Researcher: The target is an HPt domain-containing protein from unclassified Bacteroidota, possibly just one domain of it.

Target sequence: MSFNKKYDLAQLIDAVGTGDDLKRMLGIFAESTPKILASLNDNYINNNLDGVAESAHKLKATIDILKIAELQVVIRKMDRLPTVIENQDDLPQMINTTNTIMNQVISEIQTTYL

The starting binder is an antibody Fv: VH: EVQLVESGGGLIQPGGSLRLSCAASGLTLSNSDMSWVRQAPGKGLEWVSVILPDGFTFYADSVKGRFTISRDNSKNTLYLQMNSLRAEDTAVYYCARLGGRKSSWGQGTLVTVSS VL: DIQMTQSPSSLSASVGDRVTITCQASQDIGISLNWYQQKPGKAPKLLIYDATFLQTGVPSRFSGSGSGTDFTFTISSLQPEDIATYYCQQSSLYPATFGQGTRLEIK

The predicted pose of the binder on its target:
Amino acid sequence: MSFNKKYDLAQLIDAVGTGDDLKRMLGIFAESTPKILASLNDNYINNNLDGVAESAHKLKATIDILKIAELQVVIRKMDRLPTVIENQDDLPQMINTTNTIMNQVISEIQTTYL
Amino acid sequence: EVQLVESGGGLIQPGGSLRLSCAASGLTLSNSDMSWVRQAPGKGLEWVSVILPDGFTFYADSVKGRFTISRDNSKNTLYLQMNSLRAEDTAVYYCARLGGRKSSWGQGTLVTVSS
Amino acid sequence: DIQMTQSPSSLSASVGDRVTITCQASQDIGISLNWYQQKPGKAPKLLIYDATFLQTGVPSRFSGSGSGTDFTFTISSLQPEDIATYYCQQSSLYPATFGQGTRLEIK
């Protein structure tokens, strides 16, 4: 089943409410996530699998909280590098998917809530 | 080679305040979701709080409004500020990176809340 | 909040036995489940993450399975050093709740 919206705030709202705390947390997400993506991309370009996994790990909790379903499997595959080395086979596609979807989510949140 | 060392535990009266510290080495705290987990004597593990790399914080309902998690990136140190302490807060407090291949736990610091 | 229910709460088994511990989540957590071992007087240690993945350095006799709401932890051939309390913990939603634990003893 496919949804038009790439994220869902229900779990975050349940945790922090709908007021200033929600807006502040979404602001933190919009500010920090581009920096984490830059690190992910730099580590990928430099063939630093440990760094790719570290950057993926930073994103995992936020992806789960915002229910960015298309990235849940992808981010975990990257987080398991280099231990599960077979995941490197799909790494270019996983990097591209992560950038595409996270940038879309950031833009939608900035437009809608910030 | 990751080491997490908690400190700041001790005996405190109900209503008091205490600040726990967790010094990290071999791990950069700003790159990790870091948690406090507590264990009352003879009881199971209870998740207390987390701070994410991007600064999001979450708390168990039992401590919300009384406890504050924070970190100092320049000192690579995690903190738990505990206010309005109650007897039921008596526990060994662990700092931990939960789950994933880089999971790590400190050895804990005991907080006893008693008259 | 997601409730995590472990079964059994305590268990006694002989060396060489197959040991099974179950964990049930009150809602779907996908594969976001970890298993920890805590030996008396020690901090917990991660054995299995993301339901099935063995942590580095953990003996292959330990395994995990399941997804959704029902998870199983297995020791294929119990060893004397496996005396511990075992906890499941979900990482799908904060609060990142633990099960109540399973105390394992050797007969």
């Amino acid at each position: 089943m496919s949804f038009n919206k790439k994220y869902d705030l229900a779990q975050l709202i349940d945790a922090v409410g709908t007021g200033d705390d929600l807006k502040r947390m979404l602001g933190i997400f919009a500010e920090s996530t581009p920096k984490i993506l830059a690190s992910l991309n730099d580590n990928y370009i430099n063939n630093n699998l440990d760094g790719v996994a570290e950057s993926a790990h930073k994103l995992k909790a936020t992806i789960d909280i915002l229910k960015i379903a298309e990235l849940q499997v992808v981010i975990r595959k990257m987080d398991r590098l280099p231990t599960v080395i077979e995941n490197q086979d799909d790494l270019p596609q996983m990097i591209n998917t992560t950038n595409t979807i996270m940038n879309q989510v950031i833009s939608e949140i900035q437009t809608t809530y910030l | 080679e990751v080491q997490l060392v908690e400190s700041g535990g001790g005996l405190i009266q109900p209503g008091g305040s205490l600040r726990l510290s967790c010094a990290a080495s071999g791990l950069t705290l700003s790159n990790s979701d870091m948690s406090w987990v507590r264990q009352a004597p003879g009881k199971g593990l209870e998740w207390v709080s987390v701070i994410l790399p991007d600064g999001f914080t979450f708390y168990a309902d039992s401590v919300k409004g009384r406890f504050t998690i924070s970190r100092d990136n320049s000192k690579n140190t995690l903190y738990l500020q505990m206010n309005s302490l109650r007897a039921e807060d008596t526990a060994v407090y662990y700092c931990a990176r939960l789950g994933g291949r880089k999971s790590s736990w400190g050895q804990g610091t005991l907080v006893t809340v008693s008259s | 909040d997601i409730q995590m229910t472990q079964s059994p709460s305590s268990l006694s088994a002989s060396v060489g036995d197959r040991v099974t511990i179950t964990c049930q989540a009150s809602q779907d957590i996908g594969i976001s489940l970890n298993w920890y071992q805590q030996k008396p007087g020690k901090a917990p240690k991660l054995l299995i993450y993301d339901a099935t993945f063995l942590q580095t350095g953990v003996p292959s006799r330990f395994s995990g399975s399941g997804s959704g709401t029902d998870f199983t932890f297995t020791i294929s051939s119990l060893q004397p050093e496996d005396i511990a309390t075992y906890y499941c913990q979900q990482s799908s939603l904060y609060p990142a709740t633990f099960g109540q634990g399973t105390r394992l003893e050797i007969k």

What is the site like?

Modeller: It is mostly helical. A hydrophobic patch includes Met25, Ile28, Phe29 and Ile65, while Glu54, His57, Lys58, Arg76 and Arg80 offer polar partners. Binder residues carry VH or VL, all others are the target's, and numbering is sequential along each chain. Every structure and effect here comes from computational prediction rather than measurement.

Researcher: Summarise the binding consequence of glutamate in place of VH Phe56, glutamine in place of VL Ser32 and glutamate in place of VL Leu93.

Modeller: Greatly reduced predicted binding. In the parent, VH Phe56 lies against Met25, Ile28 and Phe29, VL Ser32 hydrogen-bonds to Arg76, and VL Leu93 meets Gln11. The mutant cannot be placed reliably. A charge facing the hydrophobic patch may be costly, but no substitution is isolated.

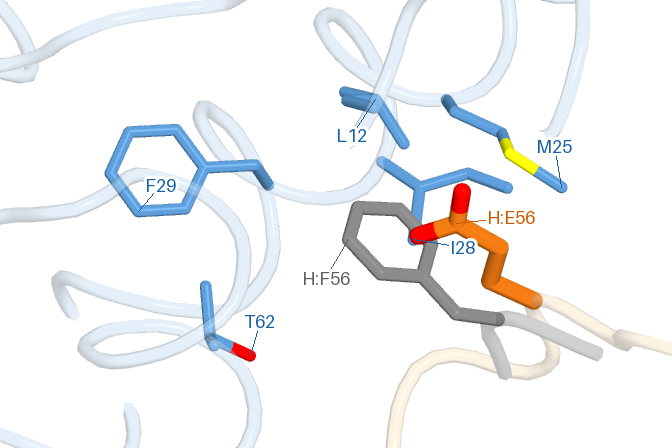
Glutamate (orange) in place of VH Phe56 (gray), overlaid on the parent's pose, with target Met25, Ile28 and Phe29 in blue. Throughout, dashed lines are the polar contacts of just the one model drawn; only those that persist from model to model count as bonds in the text.

Researcher: Would leucine in place of VH Asp54 make a stronger or weaker candidate?

Modeller: Much stronger, the prediction suggests, and it becomes the parent. This CDR-H2 position trades a hydrogen bond to Thr62 for packing against Phe29, whose greasy surroundings probably suit leucine better than a carboxylate. Elsewhere, the VL Ser92 backbone gains a hydrogen bond to Lys67, while VH Phe58 leaves Leu12 and VL Ser32 loses its bond to Arg76.

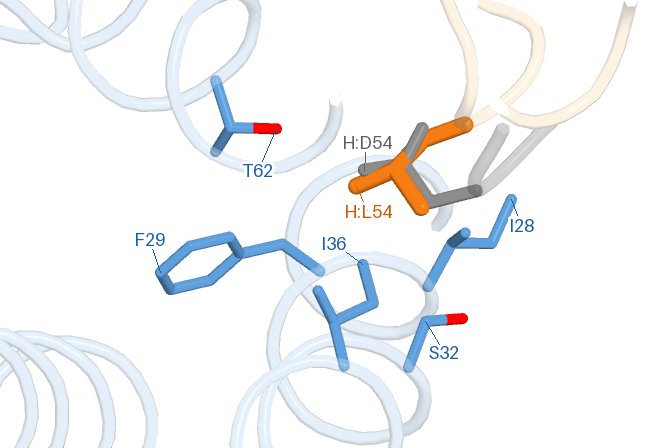
Leucine in place of VH Asp54, with target Phe29 and Thr62.

Researcher: How is binding affected by tyrosine in place of VL Phe53?

Modeller: It isn't, really, in the prediction, so the parent stays. Either ring in CDR-L2 rests against Arg80. Tyrosine also reaches Val84, while the bond from VL Ser92 to Lys67 disappears.

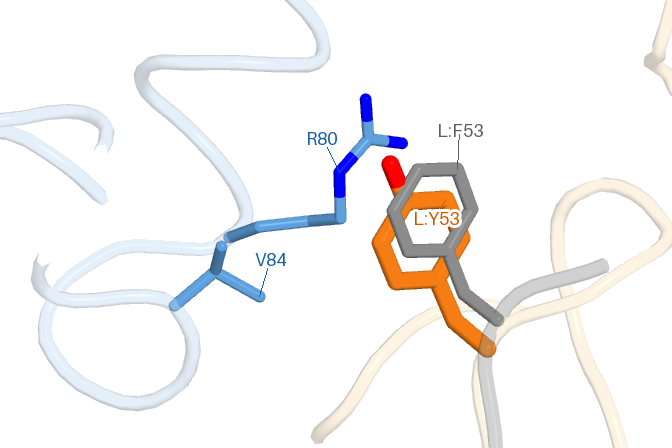
Tyrosine in place of VL Phe53, with target Arg80 and Val84.

Researcher: With phenylalanine in place of VL Leu93, does the mutant bind more tightly than the parent?

Modeller: No, about as tightly, as modelled, and leucine stays. Leucine in CDR-L3 sits against Gln11, whereas the ring only grazes Gln11 and Lys67, apparently finding little use for its bulk.

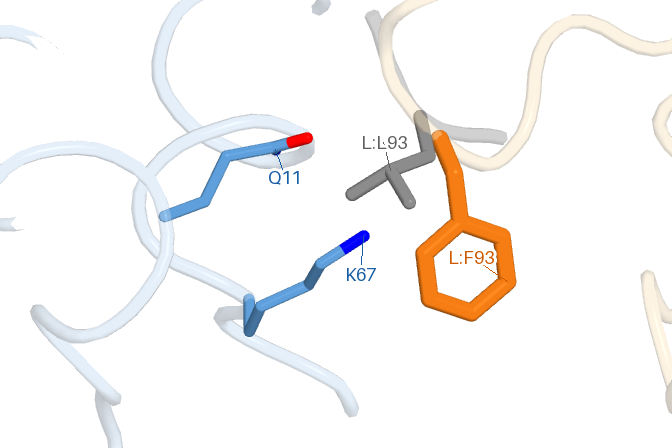
Phenylalanine in place of VL Leu93, with target Gln11 and Lys67.

Researcher: Is tyrosine in place of VH Arg97 likely to make the binder stickier?

Modeller: No, it is predicted to be less sticky, so arginine stays in CDR-H3. Both residues touch and hydrogen-bond to His57. VL Ser32 regains its bond to Arg76 as VL Ser92 loses its bond to Lys67. These contacts don't explain the decline.

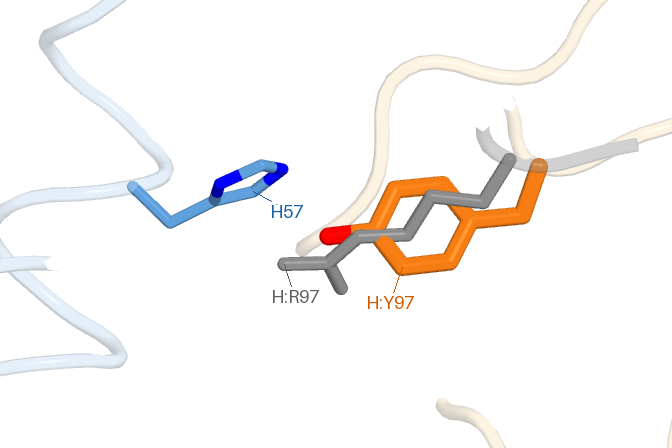
Tyrosine in place of VH Arg97, with target His57.

Researcher: Sum up the effect of histidine in place of VH Asn31 with tyrosine in place of VL Phe53.

Modeller: Essentially unaltered predicted binding, and neither is kept. Histidine in CDR-H1 retains the hydrogen bond to Glu54 and touches Glu54 and Lys58, but loses the bond to Lys58. Tyrosine adds a hydrogen bond to Arg80 and contact with Val84, while VL Tyr94 leaves Ile65. Gains and losses may cancel.

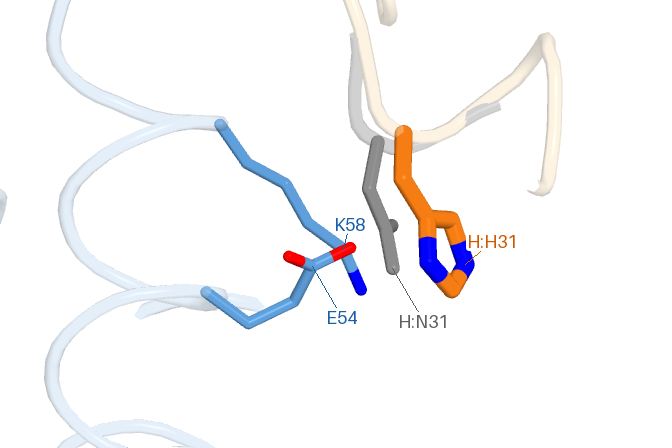
Histidine in place of VH Asn31, with target Glu54 and Lys58.

Researcher: Stronger or weaker with aspartate in place of VH Asn31, leucine in place of VH Pro53 and valine in place of VH Phe56?

Modeller: Weaker, by prediction, so the parent stands. Aspartate swaps hydrogen bonds to Glu54 and Lys58 for a salt bridge to Lys58, and valine keeps Met25 and adds Leu12. Leucine only brushes Lys58, where proline fits closely. VH Leu52 loses Ala61 and VH Arg97 loses His57, suggesting a wider disturbance.

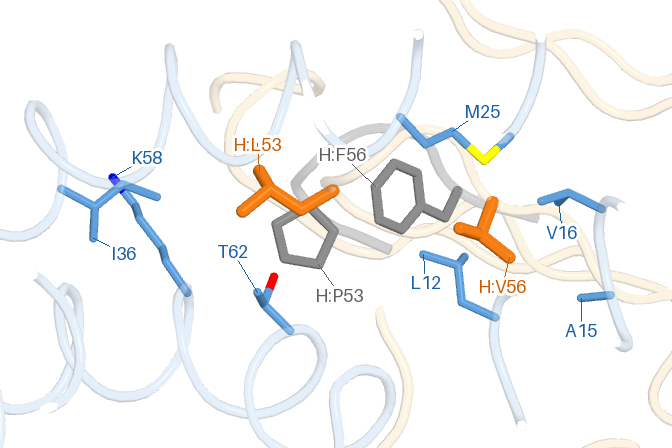
Valine in place of VH Phe56 and leucine in place of VH Pro53, with target Leu12, Met25 and Lys58.

Researcher: How is binding affected by glutamate in place of VH Pro53, valine in place of VH Leu54 and leucine in place of VH Arg101?

Modeller: Very negatively, as computed, and all are dropped. No dependable pose emerges. In the parent, the proline meets Lys58 and the leucine Phe29, while the arginine pairs with target Asp50 and hydrogen-bonds to the backbone of Asp79 and Leu81. Leucine cannot supply those polar links, though any of the substitutions could contribute.

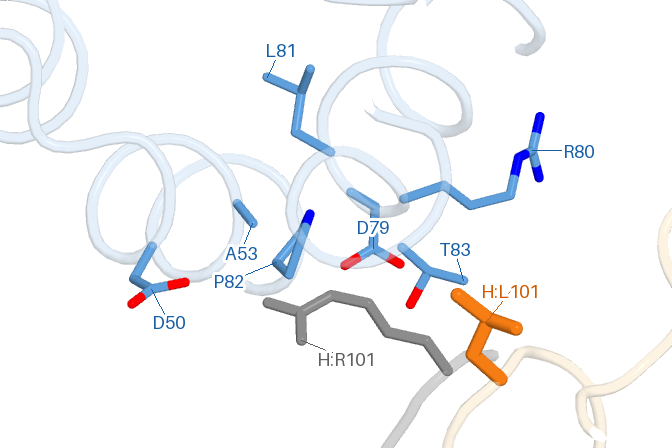
Leucine in place of VH Arg101, with target Asp50, Asp79 and Leu81.

Researcher: Does aspartate in place of VH Asn31 with phenylalanine in place of VH Pro53 give tighter binding?

Modeller: No, looser predicted binding, and the parent remains. Aspartate again pairs with Lys58, the ring meets Ile36 and Lys58, and VH Leu52 gains Ile65, but VH Arg97 no longer lies against His57. Every mutant replacing this proline fares worse, perhaps because it shapes the loop, though it never changes alone.

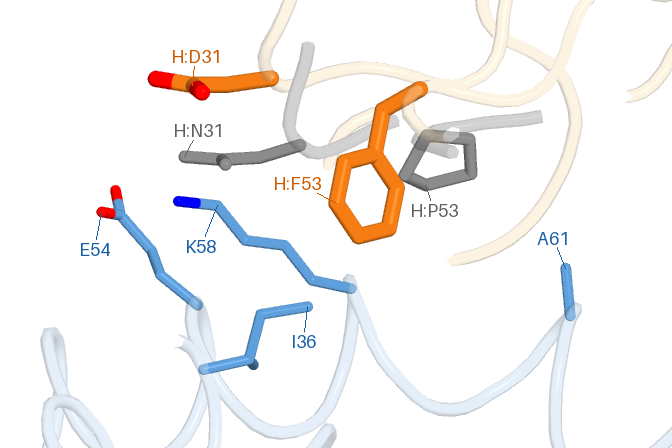
Aspartate in place of VH Asn31 and phenylalanine in place of VH Pro53, with target Ile36 and Lys58.

Researcher: Is the binder likely to be stickier with glutamine in place of both VH Arg97 and VL Tyr94?

Modeller: No, it is expected to be less sticky, so neither is adopted. VH Gln97 lets go of His57, and VL Gln94 keeps a backbone hydrogen bond to Gln11 but loses Ile65. Bonds to Leu81 and Lys67 also vanish. New CDR-H3 contacts with His57, Lys60 and Asp79 apparently fail to compensate.

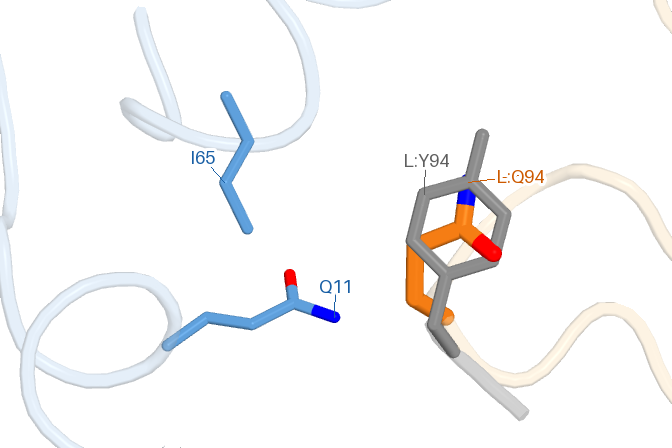
Glutamine in place of VL Tyr94, with target Gln11 and Ile65.

Researcher: Summarise the consequence of alanine in place of VL Ser32 with isoleucine in place of VL Ser92.

Modeller: Enhanced predicted binding, and both carry forward. Alanine, like serine, only skims Arg76. Isoleucine exchanges the backbone bond to Lys67 for packing against Asp64, while VH Phe56 gains Ile28 and VL Ile31 gains Arg76. Closer packing may explain the gain, but the substitutions' shares are unknown.

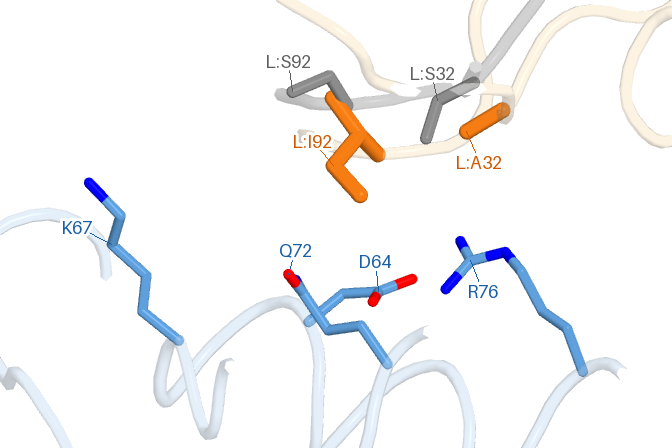
Isoleucine in place of VL Ser92 and alanine in place of VL Ser32, with target Asp64, Lys67 and Arg76.

Researcher: Would alanine in place of VH Leu52, serine in place of VL Asp50 and phenylalanine in place of VL Tyr94 make a stronger or weaker candidate?

Modeller: Far weaker, as modelled, and none is kept. Alanine scarcely reaches Ala61, and serine gives up both the Arg80 salt bridge and close contact with Arg76. Phenylalanine retains Ile65 and adds a backbone bond to Gln11. VH Phe56 trades Ile28 for Ile65, and VL Ile92 gains Gln72.

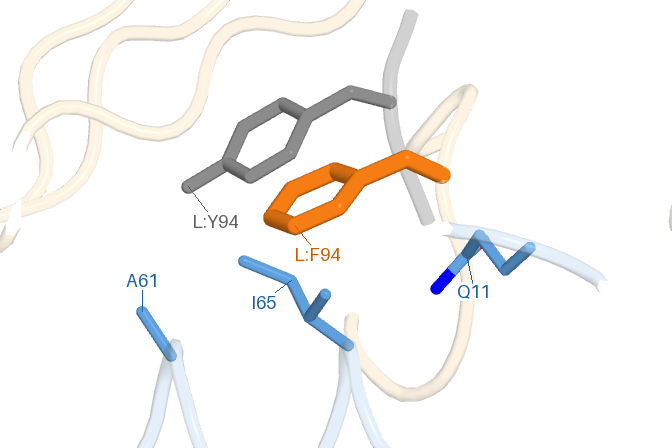
Phenylalanine in place of VL Tyr94, with target Gln11 and Ile65.

Researcher: How is binding affected by serine in place of VL Asp50 alone?

Modeller: Very negatively, in the prediction, so aspartate stays. The same contacts with Arg80 and Arg76 are lost with no change elsewhere, so this substitution suffices for a large drop. The two arginines appear to need a negative partner in CDR-L2.

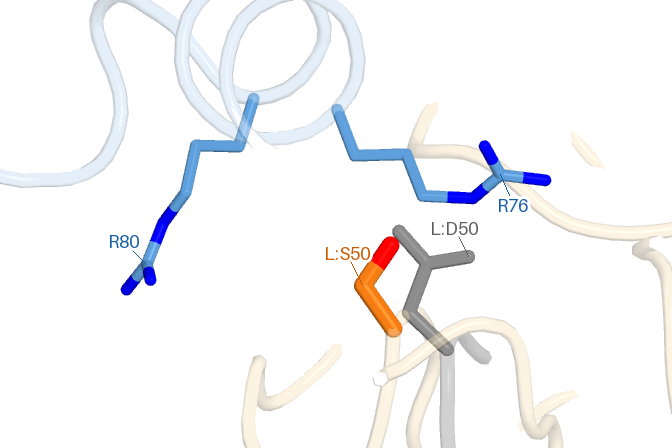
Serine in place of VL Asp50, with target Arg76 and Arg80.

Researcher: With leucine in place of VL Gly30, asparagine in place of VL Leu93 and phenylalanine in place of VL Tyr94, does it bind more tightly?

Modeller: Yes, more tightly by prediction, making this the parent. Leucine reaches Gln72 from CDR-L1, where glycine has no lasting contact. Asparagine swaps packing against Gln11 for a hydrogen bond to Lys67, and phenylalanine keeps Ile65. Together they seem to outweigh a lost bond between VH Asp33 and His57.

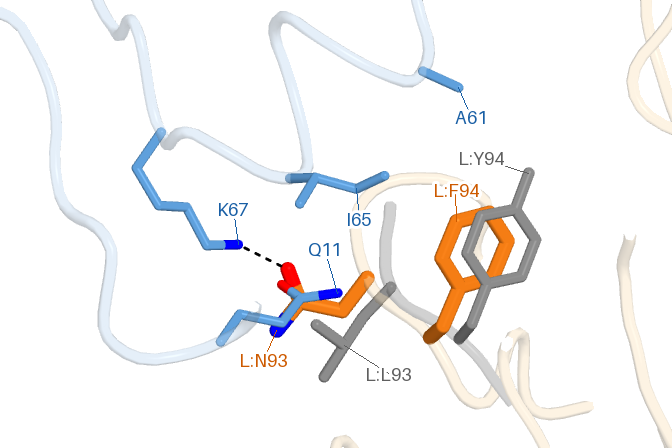
Phenylalanine in place of VL Tyr94 and asparagine in place of VL Leu93, with target Gln11, Ile65 and Lys67.

Researcher: Are phenylalanine in place of VH Asn31 and tyrosine in place of VH Leu54 likely to make it stickier?

Modeller: No, less sticky, as computed, so both are dropped. Phenylalanine touches Lys58 but loses the hydrogen bond. Tyrosine presses against target Ser32, Ile36 and Thr62 and bonds to Thr33, where this parent's leucine makes only light contact. The lost bond or crowding might be responsible.

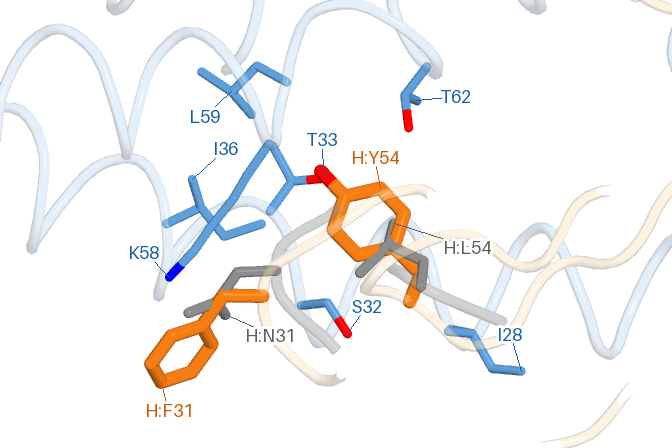
Tyrosine in place of VH Leu54 and phenylalanine in place of VH Asn31, with target Thr33, Ile36 and Lys58.

Researcher: Sum up the effect of tryptophan in place of VL Ile31.

Modeller: Reduced predicted binding, and isoleucine stays. It only grazes Arg76 and Arg80, whereas tryptophan covers Gln72, Val73 and Arg76, and VL Asp50 gains a salt bridge to Arg76. However, VL Leu30 loses Gln72, so the large ring may displace its neighbour.

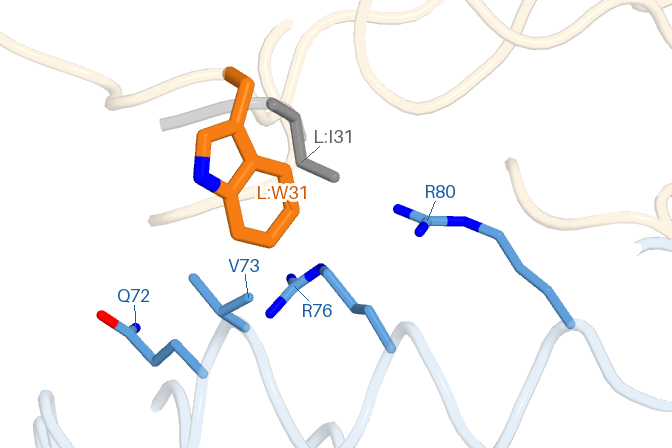
Tryptophan in place of VL Ile31, with target Gln72, Val73 and Arg76.

Researcher: Stronger or weaker with isoleucine in place of VL Leu30, threonine in place of VL Ile31 and asparagine in place of VL Asp50?

Modeller: Much weaker, the prediction suggests, and the parent stands. Isoleucine hardly reaches Gln72, threonine has no stable partner, and asparagine loses the Arg80 salt bridge. Asparagine resembles aspartate but is neutral, so alongside the serine result this points to charge, although the other substitutions may contribute.

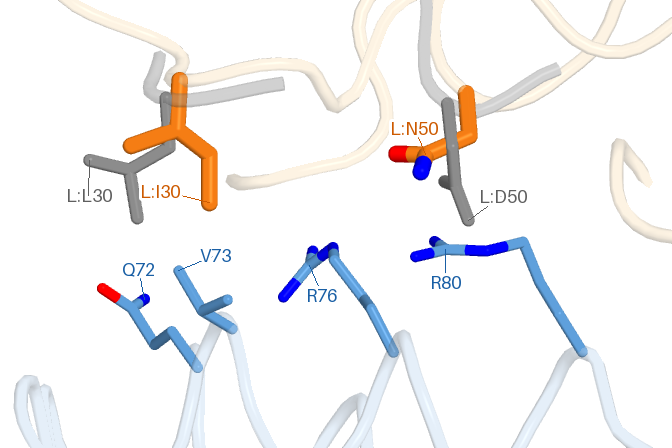
Isoleucine in place of VL Leu30 and asparagine in place of VL Asp50, with target Gln72, Arg76 and Arg80.

Researcher: How is binding affected by glutamate in place of VL Asn93?

Modeller: Hardly at all, as modelled, so asparagine remains. The hydrogen bond to Lys67 becomes a salt bridge, whose attraction may be offset by the cost of stripping water from the charges.

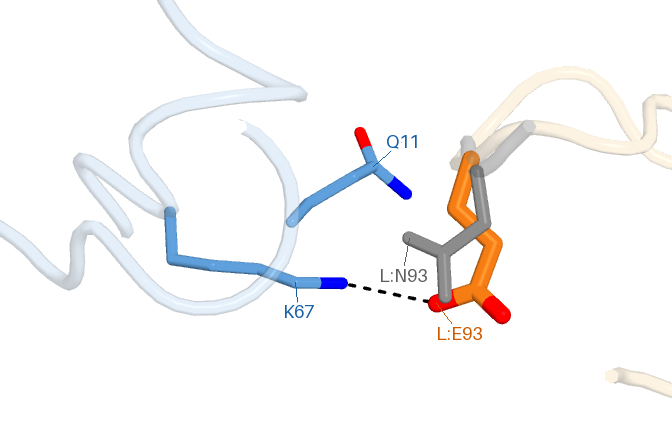
Glutamate in place of VL Asn93, with target Gln11 and Lys67.

Researcher: Which design is best overall?

Modeller: The one carrying VH Leu54 with VL Leu30, VL Ala32, VL Ile92, VL Asn93 and VL Phe94. It is predicted to bind far better than the start, with a confidently modelled interface.

Final sequence: VH: EVQLVESGGGLIQPGGSLRLSCAASGLTLSNSDMSWVRQAPGKGLEWVSVILPLGFTFYADSVKGRFTISRDNSKNTLYLQMNSLRAEDTAVYYCARLGGRKSSWGQGTLVTVSS VL: DIQMTQSPSSLSASVGDRVTITCQASQDILIALNWYQQKPGKAPKLLIYDATFLQTGVPSRFSGSGSGTDFTFTISSLQPEDIATYYCQQSINFPATFGQGTRLEIK

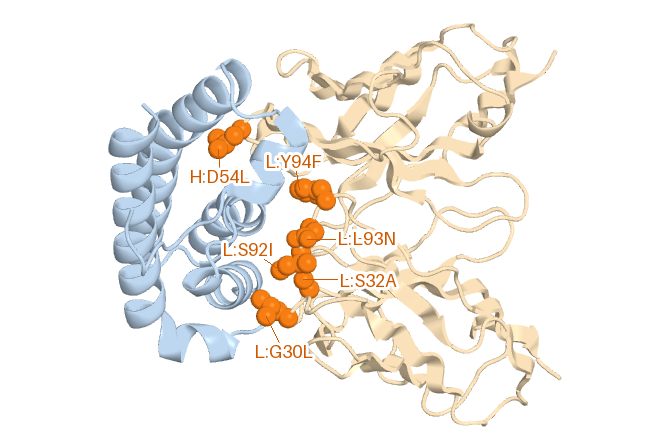
The final complex, with the target pale blue, the binder pale orange and side chains changed from the start as orange spheres.

Researcher: What does this target want from a binder?

Modeller: The predictions most clearly favor a negative charge at VL position 50, facing Arg80, and leucine over aspartate at VH position 54, beside the hydrophobic patch. Single substitutions have large effects at both. They also prefer VH Arg97 to tyrosine against His57.

With less certainty, since these change only in groups, they favor aromatic VH Phe56 against Met25 and Ile28, VH Asn31 and VH Pro53 at Lys58, and VH Arg101 bonding to the Leu81 backbone. The same goes for nonpolar VL Leu30 and VL Ile92, and a ring at VL position 94 against Ile65. VL position 53 accepts phenylalanine or tyrosine, and VL position 93 tolerates varied chemistry.

They disfavor neutralising VL Asp50, putting tryptophan at VL position 31 and, more tentatively, placing charge against the hydrophobic patch. Extra bulk or another salt bridge does not by itself improve predicted binding.